A tryptophan on a β-strand marks this site on a thioredoxin domain-containing protein from Mortierellaceae. Beside it lie hydrophobic side chains, accessible backbone groups and a basic rim. The binder is a helical miniprotein of 90 residues.

Target: MVRDIKSLTEFQTLIASGRKIVVHFQKSLAEPCLRFVPKFEAFSQDHEGIEFVAVDIELLPEVARGAGIEAIPTVMAYDGKRVVHWHVGGGVDDLQYLIERFD

Starting binder: NEVEDEVKELLKEIFMELAEDLGVDEEEAEEGKDIEFSEAVSEGYLEEDQMEMIYKNRDKDNKKVKQFMYQTVQAMIASFIVSLIEKANQ

Backbone model:
């Protein structure tokens, strides 16, 4: 299940939590993101133990700016304190590669 | 060592750039940049090969390395902010 992040503090608390986190940076009505959202949701259901979240870069531009986001969709992975991988695009193969970087 | 010193300095510059956008005021930013950077390297925000990667690319306009540095500093700021919130709440 994908959690929608609603505030800067919510995002900061989550990435400071020490959990495994996968973030989808999106624009809610952009066509590439609309096509990716159901794939991201389905992928999240197969990977318990990982927190999957979405950040709307128009709602939270400061979060996107701090992550260096230059294109959407972008997916980024945190493993505890570290950024372990990221990619641009909504491909499931890239998403599989990304979660394999955990551990 | 030169690698650690150069990488810490690069990350400090990014910290100052992002601090206000991410909720750190000017006084907290001055205090936090020294505390968080001395701890961030030792507390595992970076592994040695990641530090080497940043160092080797310090004089280059490498977009992926810059994105990685921004993402790393954002995580450090998040930990700093959470620590401030916890202190305020006791």
């Amino acid at each position: 299940m994908v959690r929608d992040i609603k505030s800067l503090t919510e995002f900061q608390t989550l990435i400071a939590s020490g959990r495994k986190i996968v973030v989808h940076f999106q624009k809610s009505l952009a066509e590439p993101c609309l096509r990716f959202v159901p794939k991201f949701e389905a992928f999240s259901q197969d990977h318990e133990g990982i927190e999957f979240v979405a950040v709307d870069i128009e709602l939270l531009p400061e979060v996107a700016r701090g992550a260096g986001i230059e294109a959407i969709p972008t997916v980024m992975a945190y493993d505890g304190k570290r950024v372990v991988h990221w990619h641009v695009g909504g491909g499931v193969d890239d998403l599989q590669y990304l979660i394999e970087r955990f551990d | 060592n030169e690698v650690e010193d150069e990488v810490k300095e690069l990350l400090k510059e990014i910290f100052m750039e992002l601090a206000e956008d991410l909720g750190v005021d000017e006084e907290e930013a001055e205090e936090g940049k020294d505390i968080e950077f001395s701890e961030a390297v030792s507390e595992g925000y970076l592994e040695e090969d990641q530090m080497e990667m940043i160092y080797k690319n310090r004089d280059k306009d490498n977009k992926k390395v810059k994105q990685f540095m921004y993402q790393t500093v954002q995580a450090m700021i998040a930990s700093f902010i959470v620590s401030l919130i916890e202190k305020a709440n006791q």

The binder's fourth helix runs from that tryptophan, target W86, past target A67 and G66 to Q12 and A16. Its first helix reaches target R65, while binder E43 and E47 pair with target K81 and R82. All structures and effects on binding here are computed predictions, not measurements. Each variant is compared with the template, the best design up to that point.

## Variant 1: Q67Y and Y70F

Both changes lie in helix 4. Binder Q67 hydrogen-bonds to target W86 and the G68 backbone, while Y70 only grazes the R65–G68 stretch. The predicted interaction loses much of its strength against the template. No reliable bound structure emerges. Losing the glutamine's hydrogen bonds may matter, but the two changes cannot be separated.

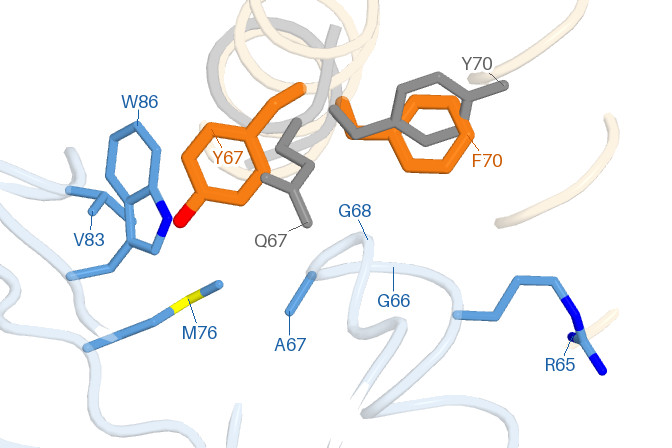
Q67Y and Y70F near target G68 and W86, with old side chains gray, new ones orange and target residues blue. Only one of the repeated predictions is pictured each time, with dashes for its possible hydrogen bonds; the text follows the consensus of the predictions, so the two can differ.

## Variant 2: Y45M, Q50F and F68W

Binder Y45, in a loop, rests on target K81. Q50 in helix 3 skims R82 and V83, and F68 in helix 4 lies against W86. Predicted binding of this mutant is greatly diminished. It has no dependable placement, so crowding by the larger rings is only one possible explanation.

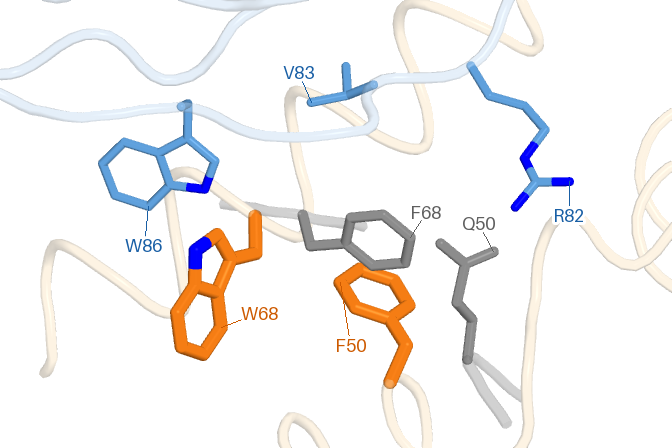
F68W and Q50F beside target R82, V83 and W86.

## Variant 3: Y45F and Q71M

Y45F removes a hydroxyl beside target K81. Binder Q71, in helix 4, sits among target A67, M76, V83 and W86, hydrogen-bonding to the A67 backbone. With these changes, predicted binding improves, and this variant becomes the template.

F45 still touches K81. M71 keeps the same neighbors, trading the A67 bond for a backbone hydrogen bond with target Y78. Methionine plausibly suits this greasy hollow better than an amide that must shed water to enter, though the change is not tested alone.

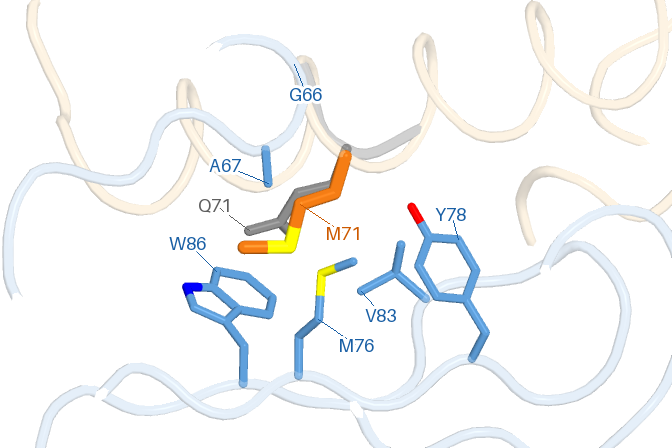
Q71M among target M76, Y78, V83 and W86.

## Variant 4: F68A and Y70W

In the template, binder F68 covers target V83 and W86, and Y70 lies over G66 and G68. Adding these changes should make binding far weaker. The complex cannot be modelled with confidence. Alanine gives up a broad hydrophobic surface, while tryptophan may fit poorly against the target backbone; either could be responsible.

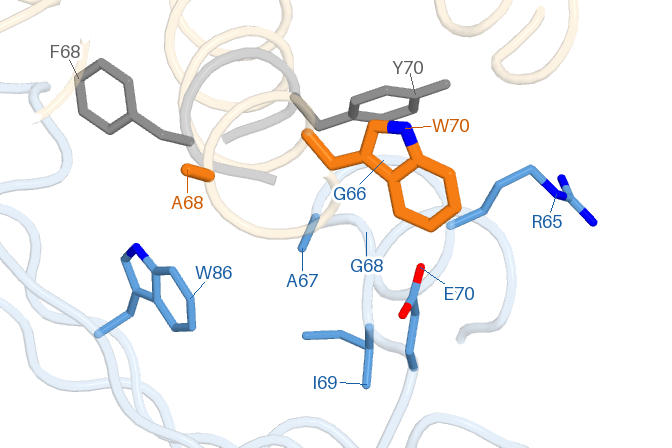
Y70W and F68A near target G66, G68 and W86.

## Variant 5: Q67W

Binder Q67 now hydrogen-bonds to target W86 and the backbone of A67 and G68. The modelled interaction of the Q67W variant loses strength against the template.

The indole reaches target I69, T74 and V88, and the backbone bonds persist, but the hydrogen bond to W86 goes. Binder Y70 and Q74 also lose contacts with target G68 and G66, respectively. The bulky ring seems to gain surface at its neighbors' expense.

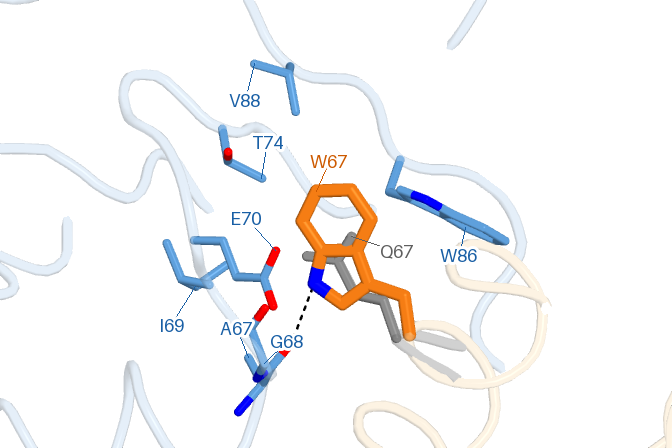
Q67W with target G68, I69, T74, W86 and V88.

## Variant 6: E47V, Q67W and Q74M

Binder E47, in a loop, forms a salt bridge with target R82. Q67 bonds to W86 and nearby backbone, while Q74 in helix 4 touches F11 and bonds to the G66 backbone. Computed binding of this mutant is sharply diminished, with no credible docking. It fares worse than Q67W alone, suggesting a further cost from the missing charge, the methionine or both.

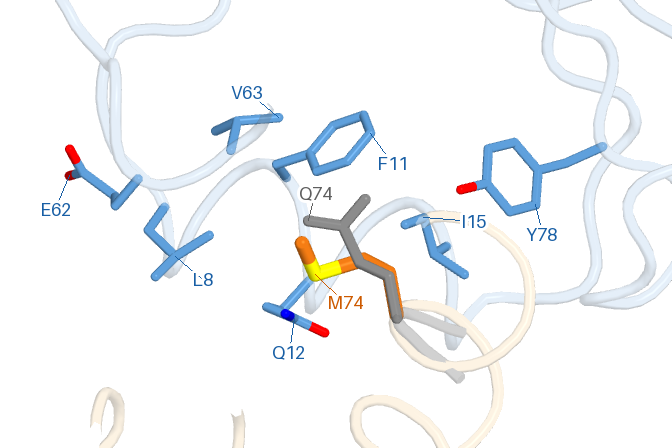
Q74M near target F11, Q12, I15 and Y78.

## Variant 7: M71R, S79Q and V82F

All three sit in helix 4. Binder M71 fills the hydrophobic hollow, S79 is at the fringe of target A16 and K81, and V82 touches A16. Predicted binding suffers severely.

R71 occupies the hollow and bonds to the target A67 and G68 backbone, while Q79 and F82 add no new partners. Placing a charge among nonpolar side chains is the likeliest cost, although the other changes may contribute.

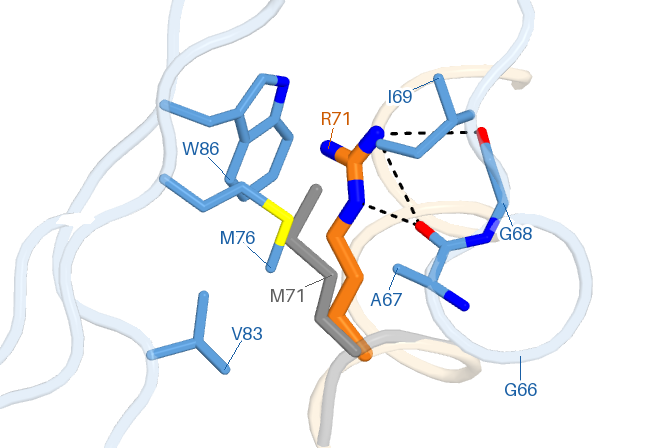
M71R among target A67, G68, M76, V83 and W86.

## Variant 8: M71F and S79R

Binder M71, against target M76, V83 and W86, becomes aromatic, and the peripheral S79 becomes basic. Adding this pair should leave binding about the same, so the template stays.

F71 retains methionine's contacts and reaches target I69, while R79 only brushes A16. Binder Q50 loses its hold on target R82 and V83. The hollow appears to accept either hydrophobic side chain.

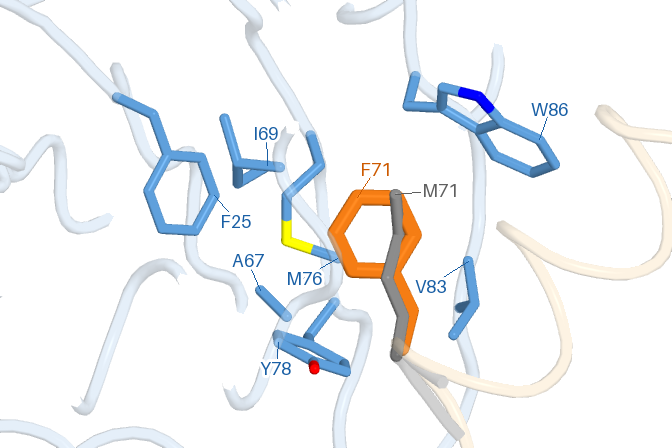
M71F with target I69, M76, Y78, V83 and W86.

## Variant 9: Q74L

Binder Q74 lies against target F11 and G66 and hydrogen-bonds to the G66 backbone. The predicted interaction gains strength over the template, and Q74L is carried forward.

Leucine forfeits that bond but nestles against F11, G66 and A67. Binder K63 also gains a salt bridge to target E70. A helix-favoring, nonpolar side chain probably suits this patch better than an amide does.

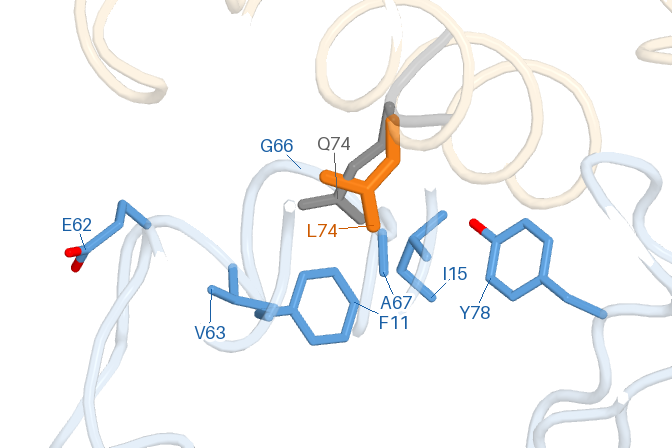
Q74L beside target F11, G66 and A67.

## Variant 10: L22E and F45Y

Binder L22, in helix 1, touches target E62 and shares a backbone hydrogen bond with Q12. F45 rests on K81. Modelled binding of this mutant is greatly diminished, and its position on the target is uncertain. A carboxylate near E62 could be repelled in the template's arrangement, but this pair alone cannot establish that.

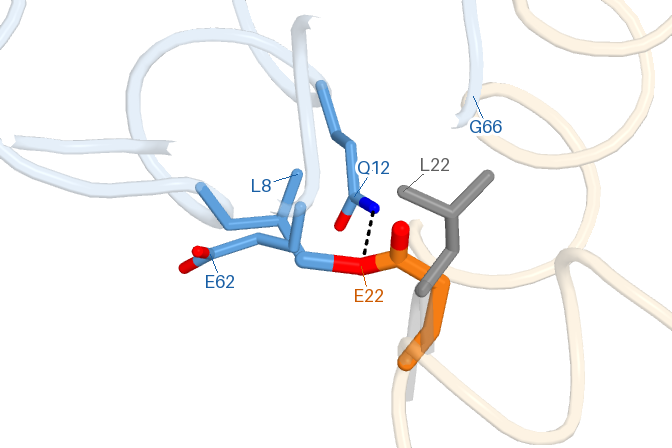
L22E near target L8, Q12 and E62.

## Variant 11: I14K, L22E and F45Y

The same changes, beside target E62 and K81, are joined by one at binder I14, a helix 1 residue with no lasting target contact. For this combination, predicted binding suffers, though less than for the pair alone.

E22 keeps the backbone bond with Q12 but leaves E62, and binder Q67 loses its hydrogen bond to target W86. K14 stays off the interface, so contacts do not explain the milder loss.

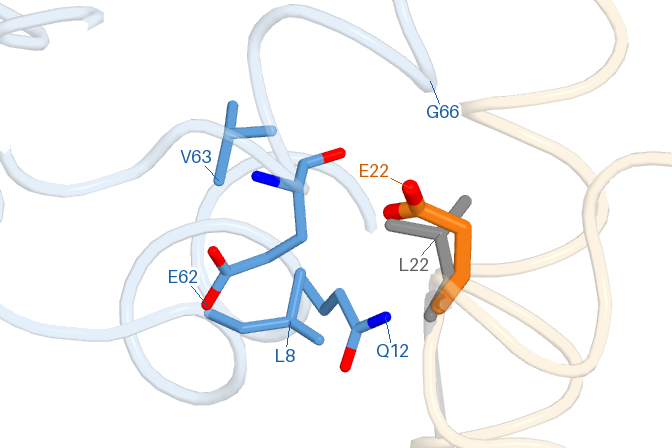
L22E with target L8, Q12, E62 and G66.

## Variant 12: F45Y and K87E

Binder F45 leans on target K81, while K87, late in helix 4, has no regular partner on the target. Adding these changes should make binding essentially no different, and the template is retained.

Y45 touches K81 as before, and E87 remains uninvolved. The hydroxyl seems to matter little, which points toward Q71M as the source of the gain in variant 3.

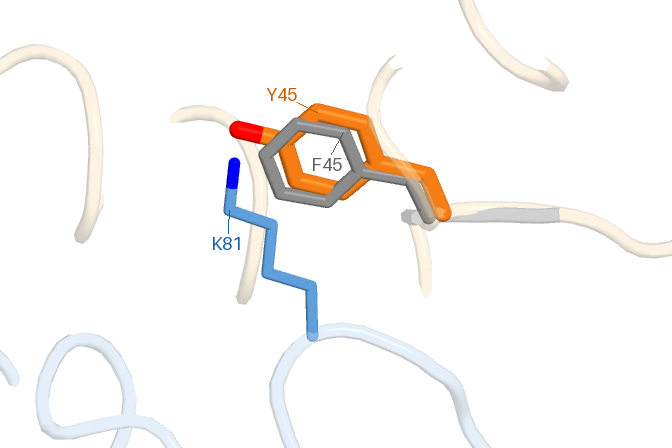
F45Y beside target K81.

## Variant 13: L18Y, L74Q and S79D

Binder L18 in helix 1 touches target G66, L74 covers F11, G66 and A67, and S79 skirts A16 and K81. The computed interaction loses strength against the template.

Y18 bonds to the target E62 backbone and Q74 to Q12 and G66, while D79 makes little contact. Position 74 no longer covers F11 or A67. As variant 9 suggests, nonpolar packing may be worth more there than hydrogen bonds, though the other changes could share the cost.

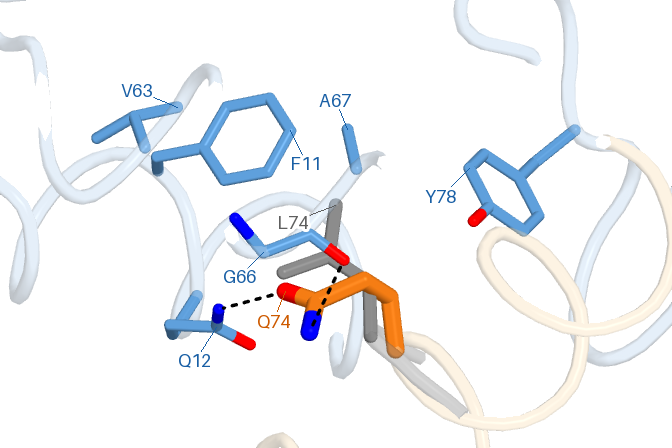
L74Q near target F11, Q12, G66 and A67.

## Variant 14: L22E

Binder L22, next to target Q12 and E62, now changes alone. Predicted binding of the mutant is heavily diminished, and no trustworthy complex forms. In this template the glutamate suffices to cause the loss, perhaps by replacing a nonpolar contact with like charges.

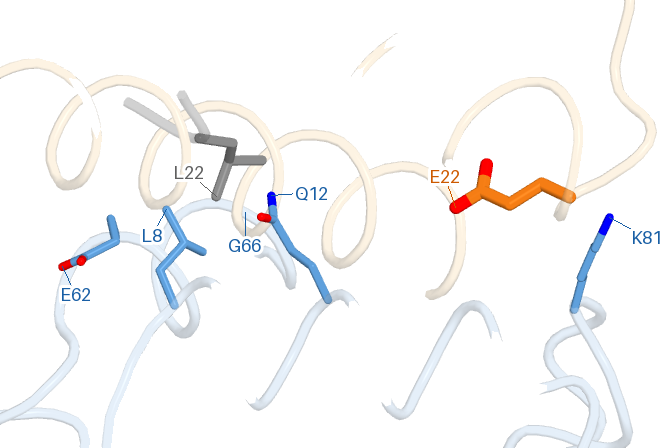
L22E near target L8, Q12 and E62, with the designs superimposed.

## Variant 15: L22E, K33F and F45Y

Binder L22 adjoins target Q12 and E62, and F45 adjoins K81. K33, in helix 2, makes no persistent contact with the target. With these three changes, predicted binding improves, and all pass into the template.

E22 now lies against target L8 and hydrogen-bonds to Q12, without contacting E62. Y45 spans K81 and R82. Binder E36 and E39 form salt bridges to K81, while E47 releases R82.

Only K33F distinguishes this design from variant 10, so it is decisive in this combination, yet F33 has no steady target contact. It may alter the binder's own packing, giving E22 a better setting and bringing helix 2 toward K81.

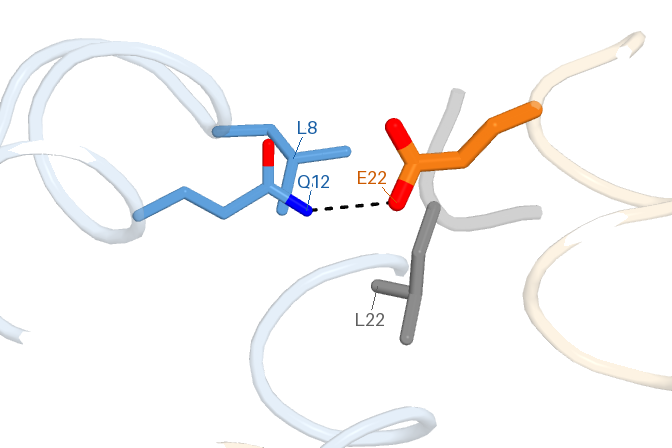
L22E beside target L8 and Q12, with the designs superimposed.

## Variant 16: E4Y, A75Q and I81A

Binder E4, in helix 1, is away from the interface. In helix 4, A75 touches target K81 and I81 touches Q12. Adding these changes should make binding weaker.

Y4 remains uninvolved, Q75 spreads over target I15, Y78 and K81, and A81 scarcely reaches Q12. Target K81 loses its bonds to binder E36 and S79. The glutamine may disturb that lysine, and the shortened residue 81 may add to the loss.

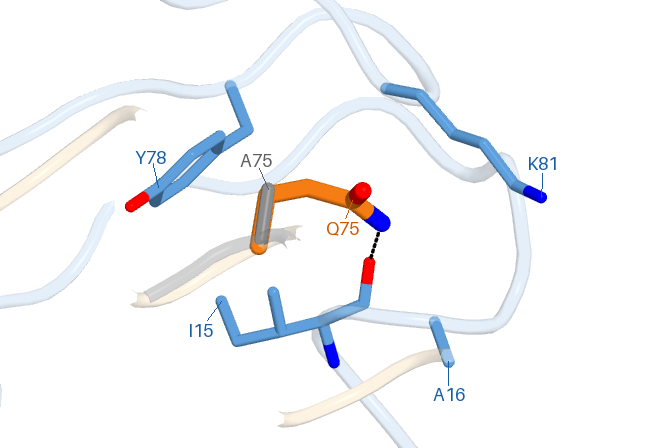
A75Q among target I15, A16, Y78 and K81.

## Variant 17: E22L, Y45W and T72D

Binder E22 engages target L8 and Q12, Y45 lies over K81 and R82, and T72 in helix 4 grazes V83. The predicted interaction is far weaker than the template's, with no convincing bound arrangement. Lost hydrogen bonding, an oversized ring or a charge beside V83 could each contribute.

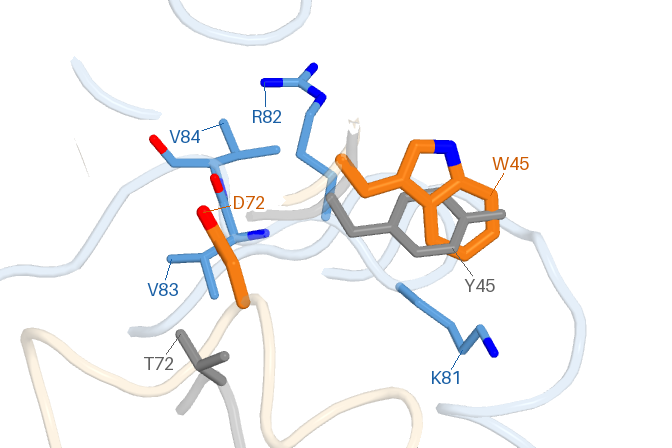
Y45W and T72D near target K81, R82 and V83, with the designs superimposed.

## Variant 18: E39P

Binder E39, in helix 2, forms a salt bridge with target K81. Modelled binding of the E39P mutant is diminished.

P39 makes no stable contact, and binder E36 also loses K81, although E47 regains target R82. Proline removes a charge and a backbone hydrogen-bond donor, so it probably both breaks the ion pair and distorts the helix.

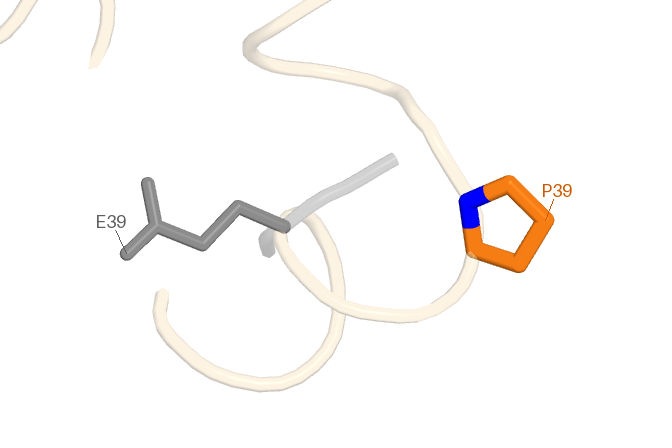
E39P with the designs superimposed and no target residue close enough to show.

## What the target asks of a binder

The best design is variant 15, which differs from the start by L22E, K33F, Q71M and Q74L. Its interface is modelled with confidence, and its predicted binding is far better than that of the starting binder.

Final binder: NEVEDEVKELLKEIFMELAEDEGVDEEEAEEGFDIEFSEAVSEGYLEEDQMEMIYKNRDKDNKKVKQFMYMTVLAMIASFIVSLIEKANQ

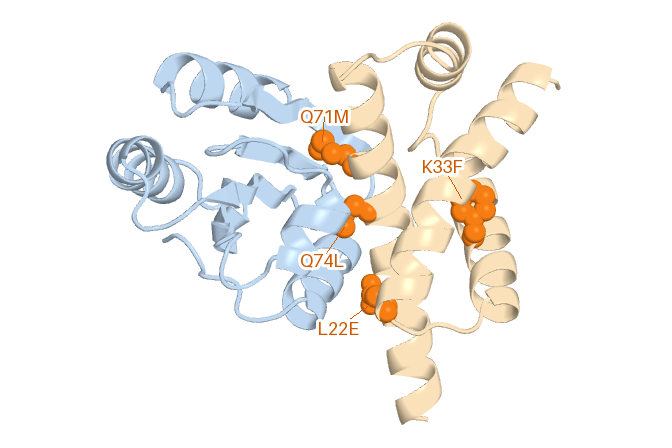
The final complex, with the target pale blue, the binder pale orange and side chains that differ from the start as orange spheres.

The predictions favor a hydrophobic core on binder helix 4: methionine or phenylalanine at 71, in the hollow formed by target M76, V83 and W86, and leucine at 74, against target F11 and A67. Around it they favor glutamine at 67 for hydrogen bonding, and retaining F68, Y70, a small residue at 75 and I81, though those last four are only changed in combinations.

At the rim, they favor binder glutamates 36 and 39 facing target K81, with tyrosine or phenylalanine at 45. Glutamate at 22, beside target Q12, is favored only in the design that also carries F33.

They disfavor tryptophan at 67, glutamine at 74, proline at 39 and probably a charge at 71. Extra contacts alone do not bring stronger predicted binding here; what seems to count is matching each side chain to its patch without dislodging its neighbors.